Designing a minibinder against an IS200-like transposase domain

The target is a transposase IS200-like domain-containing protein. Its site consists of an exposed β-strand and the neighbouring face of the sheet, bordered by loops and helices.

Target sequence: MARYRKESHTVSDIKYHFVWITKYRYEVLKGSVAFRLRELLRQGCEANGIEILKGGIQKDHVHMLLSCPTNIAPSEIMQRLKGRTSKLLQEEFPELRKKYWGQHIWGRGYFCGTVGEVDQKMIEEYIANQGKEEGNDNFKIGEE

The starting binder has 90 residues: QQTEEQLEKIALKLKANPDLFIVFLEEFGKMLSKVDPEAKETIEKILKAAKDNPNLTVEEYVEGLKTVIEIAKKHGINLTFYFDDDDDDQ

The predicted pose of the binder on its target:
């Protein structure tokens, strides 16, 4: 077995399903804020060798299915993504900063589910099913 | 997997602020719509109980969590419930 690290999406990648919410469930993830959040999440994932398999930004929460290197704990992934997005969004959107009084925009906690190797095929078939094809980019904003 | 003690700790936090649990149940129910409509109905009952009953006991939250974990396992998802210190502003 090769033991060196030459690929970000190796056989040792692990898939996590994350769900987290805005603090107080304020419906702030819309319009330009939502578009910017998606961009920041894509950047944060890319910087950490994480692939976004599927995700959605709703007005008051985010859900993502991520393929991650096994050497990064889910708590560290969440800390990096939530911390960076809260900071940068508030710097760029004064109305958002005002609404949260400069505090963290995300609620405490998250749900995380790990997806087993057998169940990777089931999720891939769910995505690739002809009657369920949503296109190749599965990171949506808003409804649907 | 998670112990009974760990589930009680999570349940206490969800009871104090159920929004995360409610949002998760809404999304999980959507995911189940085509693949397991009976499990979706069960998730919807748990969701309704959490939304409608601010006085649910910790034991009732534990029962709901166990049910959600079992349904997730049926569909190949091992849920890890995580709260607090990993979400502070660092």
């Amino acid at each position: 077995m090769a033991r060196y690290r030459k690929e970000s999406h190796t056989v040792s990648d692990i898939k996590y399903h994350f769900v987290w919410i805005t603090k107080y469930r304020y419906e702030v993830l819309k319009g330009s804020v939502a578009f910017r959040l998606r961009e920041l999440l894509r950047q944060g994932c890319e910087a950490n060798g994480i692939e976004i398999l599927k995700g959605g930004i709703q007005k008051d929460h985010v859900h993502m299915l991520l393929s991650c290197p096994t050497n990064i704990a889910p708590s560290e992934i969440m800390q990096r993504l939530k911390g960076r997005t809260s900071k940068l969004l508030q710097e760029e959107f004064p109305e958002l900063r005002k609404k949260y009084w400069g505090q963290h925009i995300w609620g405490r906690g998250y749900f995380c589910g790990t997806v087993g190797e057998v169940d990777q095929k089931m999720i891939e078939e769910y995505i690739a099913n002809q009657g369920k094809e949503e296109g190749n980019d599965n990171f949506k904003i808003g409804e649907e | 997997q998670q112990t009974e003690e760990q589930l009680e700790k999570i349940a206490l936090k969800l009871k104090a602020n159920p929004d995360l649990f409610i949002v998760f149940l809404e999304e999980f129910g959507k995911m189940l719509s085509k693949v397991d409509p009976e499990a979706k109905e069960t998730i919807e009952k748990i969701l309704k109980a959490a939304k409608d009953n601010p006085n649910l006991t910790v034991e009732e939250y534990v029962e709901g969590l166990k049910t959600v974990i079992e349904i997730a396992k049926k569909h190949g998802i091992n849920l890890t419930f995580y709260f607090d210190d990993d979400d502070d502003d660092q």

Every structure and effect described here is predicted, and none has been measured. In the starting model, the binder's strand pairs with the target's through backbone hydrogen bonds from binder Asn78, Thr80 and Tyr82 to target Thr114, Cys112 and Tyr110. The binder's second helix lays Leu20, Phe21 and Phe24 against target Phe111, while its Glu26 forms a salt bridge with target Arg25. Each candidate carries mutations in the best binder so far, called the template.

The predicted outcome of Lys13→Asn/Phe24→Val/Asn78→Lys is improved engagement of the target. Asn13, in the first helix, gains a hydrogen bond to target Arg108. The smaller Val24 touches target Val19 as well as Phe111, and Lys78 preserves the strand pairing. Target Phe111 exchanges binder Leu20 and Phe21 for Leu79. No single mutation can be credited, and all three enter the template.

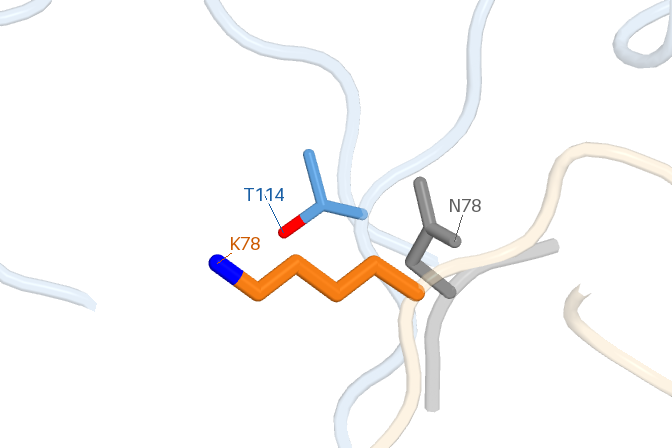
Asn78→Lys beside target Thr114, with the old side chain gray, the new one orange and the target blue. Only one of the repeated predictions is pictured each time, with dashes for its possible hydrogen bonds; the text counts only contacts that most of the models share.

The Phe28→Tyr variant is computed to bind about as well as the template, which stays. Phe28, in the second helix, has no lasting target contact, whereas tyrosine hydrogen-bonds to target His17 and rests against Phe111. Extra contacts need not bring a gain.

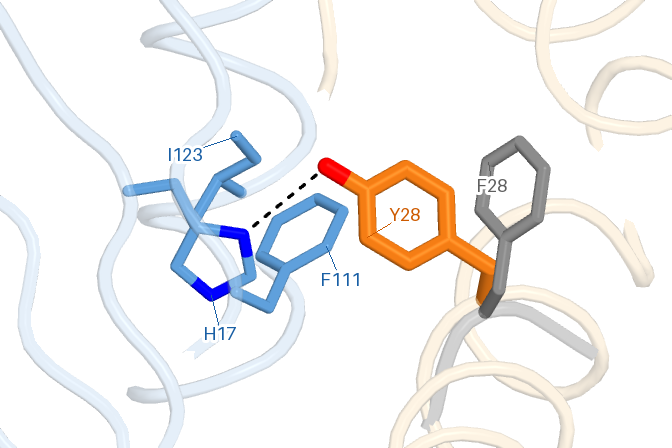
Phe28→Tyr with target His17, Phe111 and Ile123.

If the binder acquires Leu20→Trp, the complex is expected to be far less stable. Leucine fits against target Ile21, Gly109 and Tyr110. Tryptophan keeps these partners and reaches others, including target Val19, which binder Val24 no longer touches. The large ring may crowd the helix against the sheet, and leucine is retained.

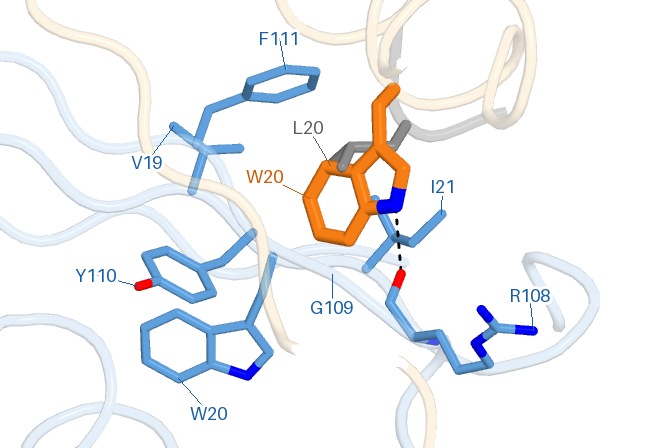
Leu20→Trp with target Val19, Ile21, Gly109 and Tyr110.

With Gln2→Leu/Glu27→Arg/Thr80→Asn, the modelled interaction is essentially unaffected, and the template stands. In the second helix, Glu27 hydrogen-bonds to target His61, Tyr126 and Gln130. Arginine instead bonds to target His63 and forms a salt bridge with Glu144, perhaps an even trade. Position 2 remains out of contact, and Asn80 keeps the backbone pairing.

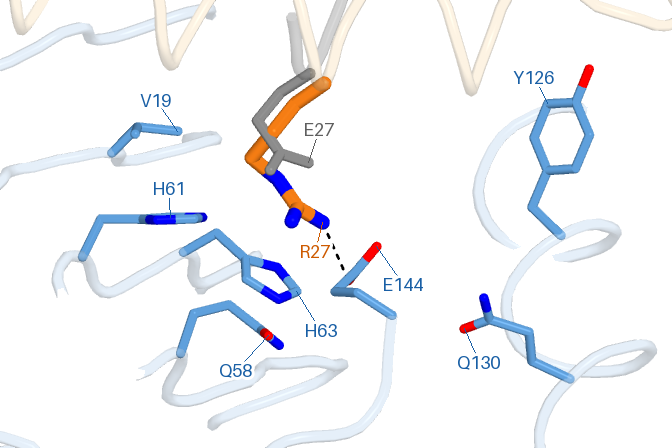
Glu27→Arg with target His61, His63, Tyr126, Gln130 and Glu144.

Adding Lys78→Thr should make binding little different. The backbone bond to target Thr114 persists, joined by another hydrogen bond to that residue and one between binder Gly76 and target Gly116. These additions bring no evident reward, so Lys78 stays.

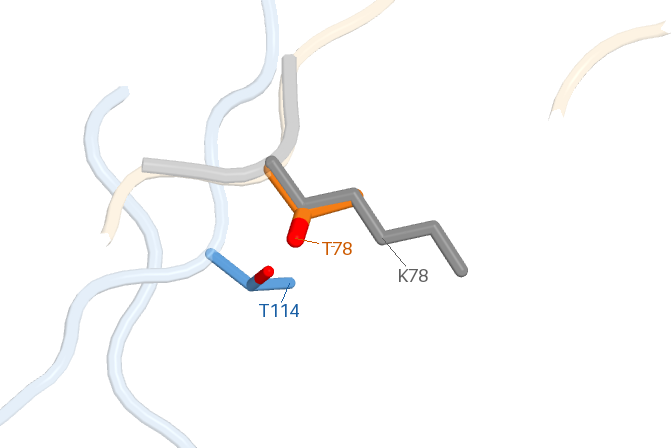
Lys78→Thr with target Thr114.

For Leu20→Phe/Phe81→Asp/Phe83→Met, the predicted result is a large loss. Phe20 adds contact with target Phe111, but Asp81 on the strand gives it up. The backbone bond to target Tyr110 passes from binder Tyr82 to Met83, suggesting a slipped strand. Replacing a packed ring with a charge is a plausible cost, though it is not isolated here. The candidate is discarded.

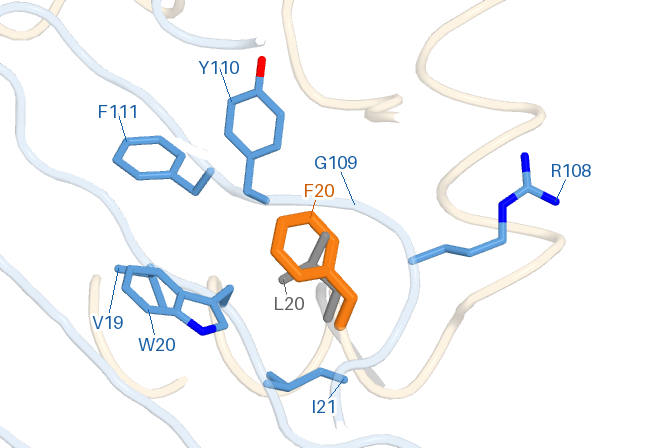
Leu20→Phe with target Ile21, Gly109, Tyr110 and Phe111.

Compared with the template, Leu20→Asp/Glu26→Trp/Ile77→Tyr is predicted to bind far worse and is set aside. Asp20 only grazes target Ile21, and Trp26 forfeits the salt bridge to target Arg25. On the strand, Tyr77 gains a hydrogen bond to target His17, but the binder shifts as a whole. A carboxylate probably suits the nonpolar seat of Leu20 poorly.

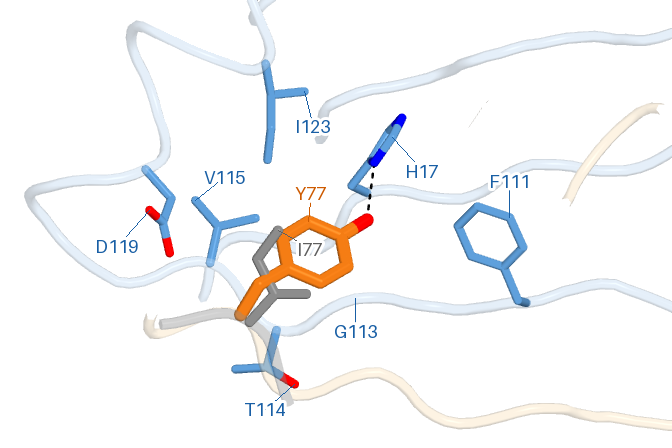
Ile77→Tyr with target His17, Gly113 and Ile123.

Given Leu20→Ala/Val24→Ala/Lys78→His, the complex is expected to be much less stable. His78 maintains the strand pairing, but Ala20 scarcely reaches the target, and Ala24 loses target Val19 while keeping Phe111. The methyl groups seem too small to fill the space between helix and sheet, and the template is unchanged.

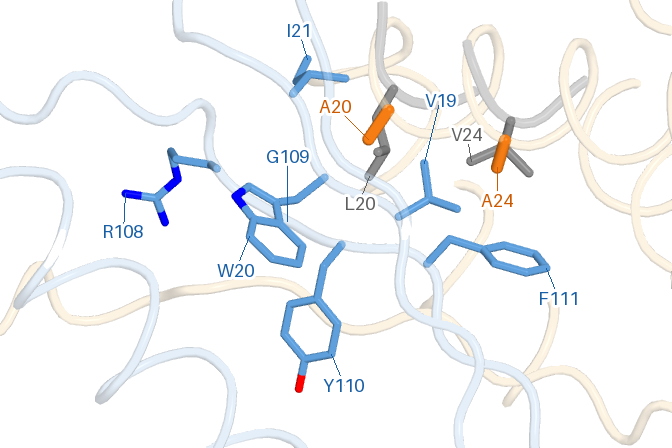
Leu20→Ala/Val24→Ala with target Val19, Ile21 and Phe111.

The modelled interaction with the Leu20→Arg/Glu26→Gln/Lys34→Gln variant suffers greatly. Of leucine's partners, Arg20 keeps only target Ile21, and neutral Gln26 cannot form the salt bridge. A new contact between Gln34, farther along the helix, and target Tyr126 apparently fails to compensate. None of these mutations is kept.

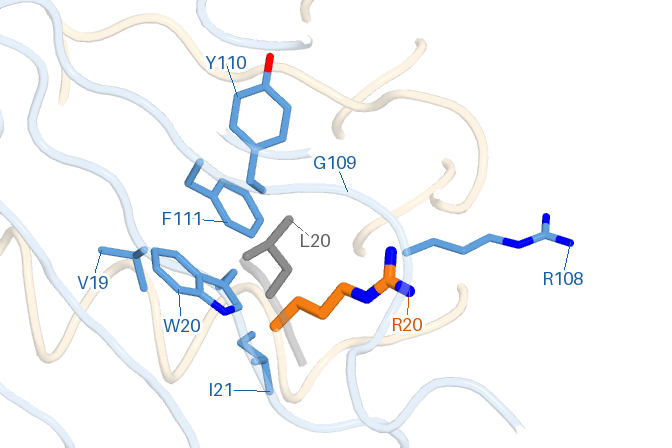
Leu20→Arg with target Ile21, Gly109 and Tyr110.

Introducing Leu20→Gln/Ile77→Val/Asp86→Ser should make binding far weaker, so the template holds. Gln20 hydrogen-bonds to the backbone of target Val19 but leaves Gly109, and binder Phe83 loses its packing. Val77 meets target Gly113, while loop position 86 stays free. Burying a polar amide may cost more than its bond returns.

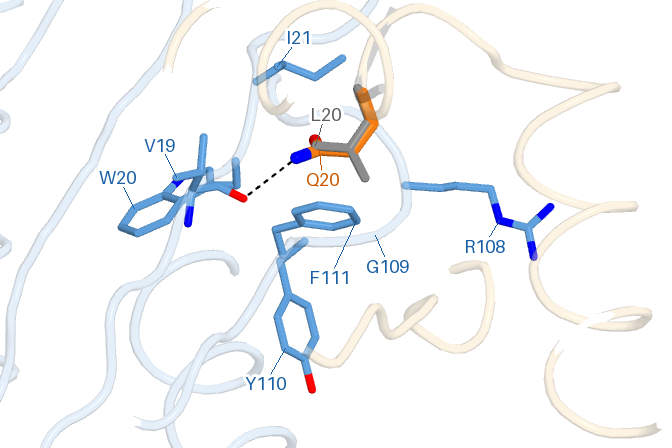
Leu20→Gln with target Val19, Ile21, Gly109 and Tyr110.

The computed outcome of Asn13→Glu/Thr80→Leu/Phe83→Ser is a loss. Glu13 turns the hydrogen bond with target Arg108 into a salt bridge, and Leu80 still pairs with target Cys112. Serine, however, cannot reproduce the ring's packing against target Arg108 and Gly109, which is a likely cost. The candidate is dropped.

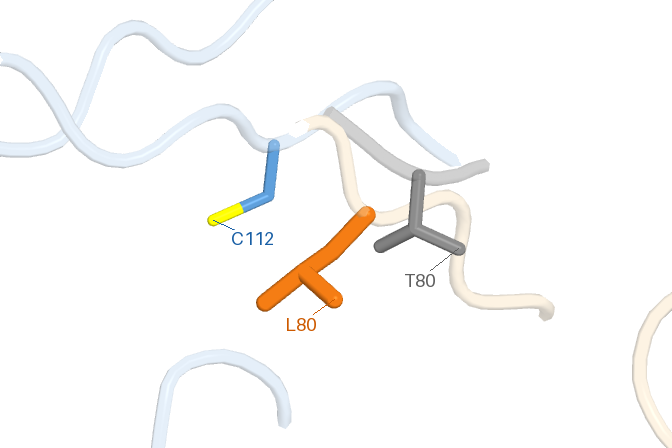
Thr80→Leu with target Cys112.

The Val35→Ile variant roughly equals the template in predicted binding and is not adopted. An extra carbon in the second helix firms up a glancing contact with target Met122, apparently too small a change to matter.

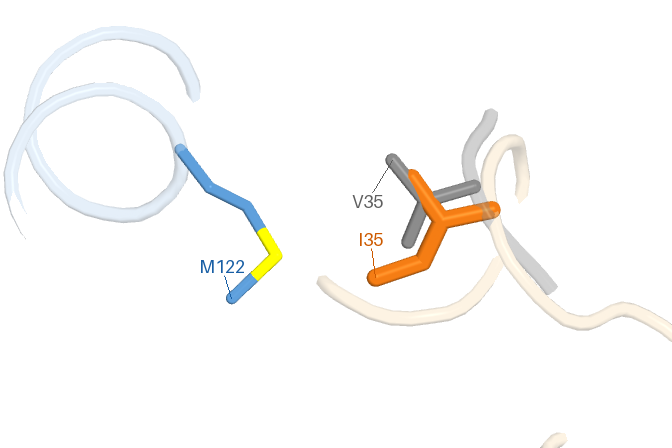
Val35→Ile with target Met122.

If the binder takes on Tyr82→Lys/Phe83→Ser/Asp84→Trp, the modelled complex becomes far less stable. The new lysine touches target Tyr110 but lacks the backbone bond to it, and Ser83 loses contact. In the following loop, Trp84 leans on target Arg108 but gives up aspartate's salt bridge to target Lys82. This end of the strand seems to come loose, and the template is retained.

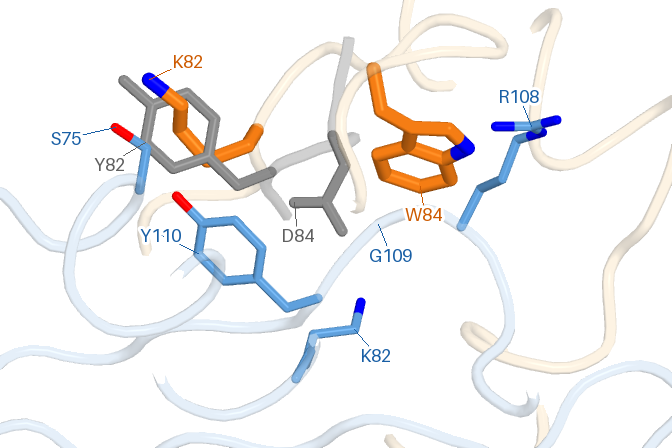
Tyr82→Lys/Asp84→Trp with target Lys82, Arg108 and Tyr110.

The predicted interaction with the Asn17→Asp/Phe28→Tyr/Ile77→Met variant benefits, making it the new template. Neither loop residue Asp17 nor Tyr28 holds a steady target contact in this model. Met77 settles against target Gly113, which isoleucine only brushes. Since Tyr28 alone makes little difference, the flexible, unbranched methionine is a plausible contributor, although an effect of Asp17 cannot be excluded.

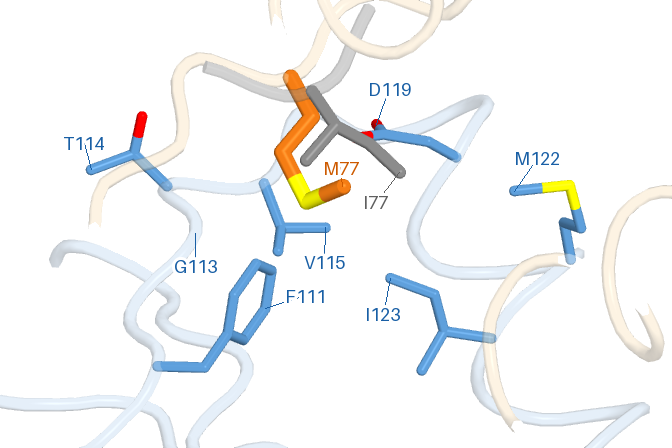
Ile77→Met with target Phe111, Gly113, Met122 and Ile123.

Adding Asp19→Leu is expected to leave binding much the same. Near the start of the second helix, leucine keeps the contact with target Arg25 and adds Tyr24. This target loop may be too exposed to reward hydrophobic packing, and Asp19 stays.

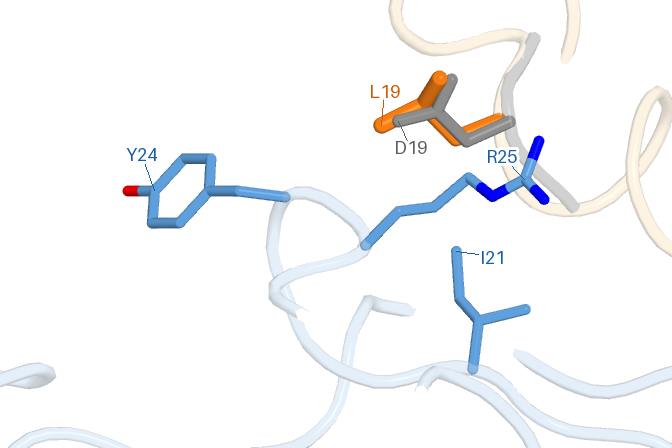
Asp19→Leu with target Ile21, Tyr24 and Arg25.

The predicted effect of Tyr82→Gly is an improvement, and glycine joins the template. The ring's packing against target Tyr110 and Cys112 disappears, while the backbone bond to Tyr110 survives. The side chain is evidently dispensable, but the contacts do not explain why removing it helps.

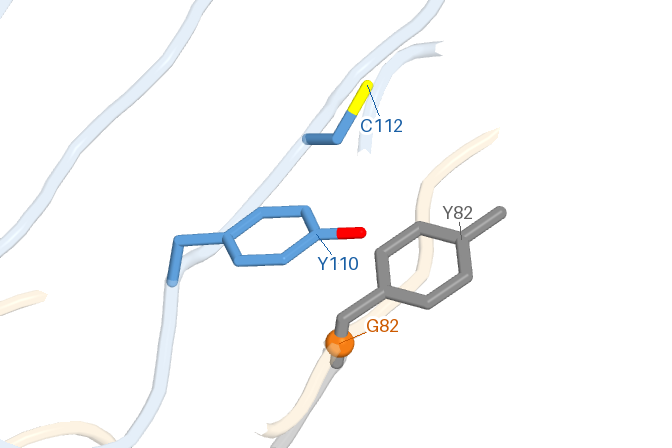
Tyr82→Gly with target Tyr110 and Cys112.

Against this template, Glu27→Ile/Ile69→Phe/Thr80→Asn is computed to bind worse and is rejected. Ile27 touches target Val19 and Tyr126 but cannot make glutamate's hydrogen bonds, and binder Val23, Met31 and Met77 each lose some packing. Phe69, in the fourth helix, lies outside the interface, and Asn80 keeps its pairing, so the lost polar network is the likeliest cause.

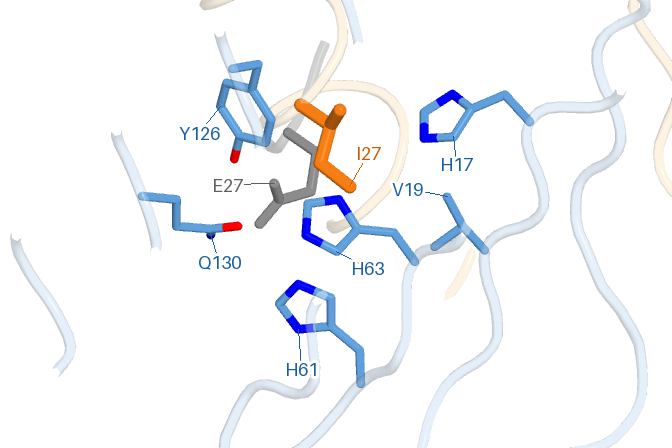
Glu27→Ile with target Val19, His61, Tyr126 and Gln130.

The best design carries Lys13→Asn/Asn17→Asp/Phe24→Val/Phe28→Tyr/Ile77→Met/Asn78→Lys/Tyr82→Gly. Its interface is modelled with confidence, and it is predicted to bind far better than the starting binder.

Final sequence: QQTEEQLEKIALNLKADPDLFIVVLEEYGKMLSKVDPEAKETIEKILKAAKDNPNLTVEEYVEGLKTVIEIAKKHGMKLTFGFDDDDDDQ

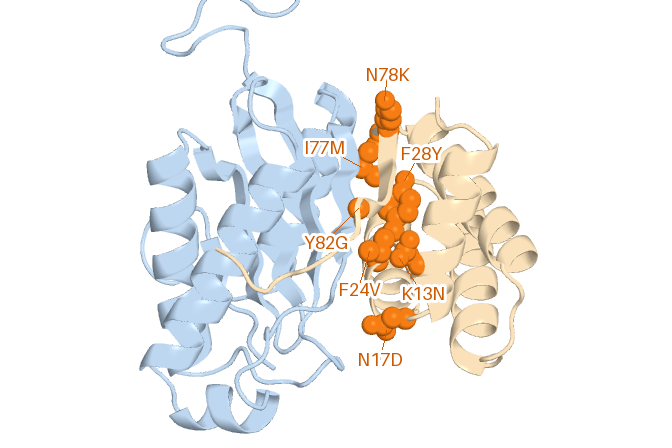
The final complex, with the target pale blue, the binder pale orange and side chains that differ from the start as orange spheres.

The predictions favor a binder that extends the target's sheet and covers its face with a helix. Binder positions 78, 80, 82 and 84 bond through their backbones to target Thr114, Cys112, Tyr110 and Arg108. Positions 78 and 80 accept more than one side chain, and glycine is preferred to tyrosine at 82. The alternating residues, Met77, Leu79, Phe81 and Phe83, supply hydrophobic packing along target Gly113, Phe111 and Gly109, and candidates with polar replacements at 81 or 83 fare worse.

On the helix, the models favor medium-sized aliphatic side chains, leucine at 20 and valine at 24. Every candidate that replaces Leu20 with something larger, smaller, polar or charged is predicted to bind far worse, although only tryptophan is tested alone. Beside this core, the favored arrangement has an acid at 26 facing target Arg25 and a long hydrogen-bonding side chain at 27 facing the target's histidines. Mutations that add contacts at the expense of this fit, or of the strand pairing, are best avoided.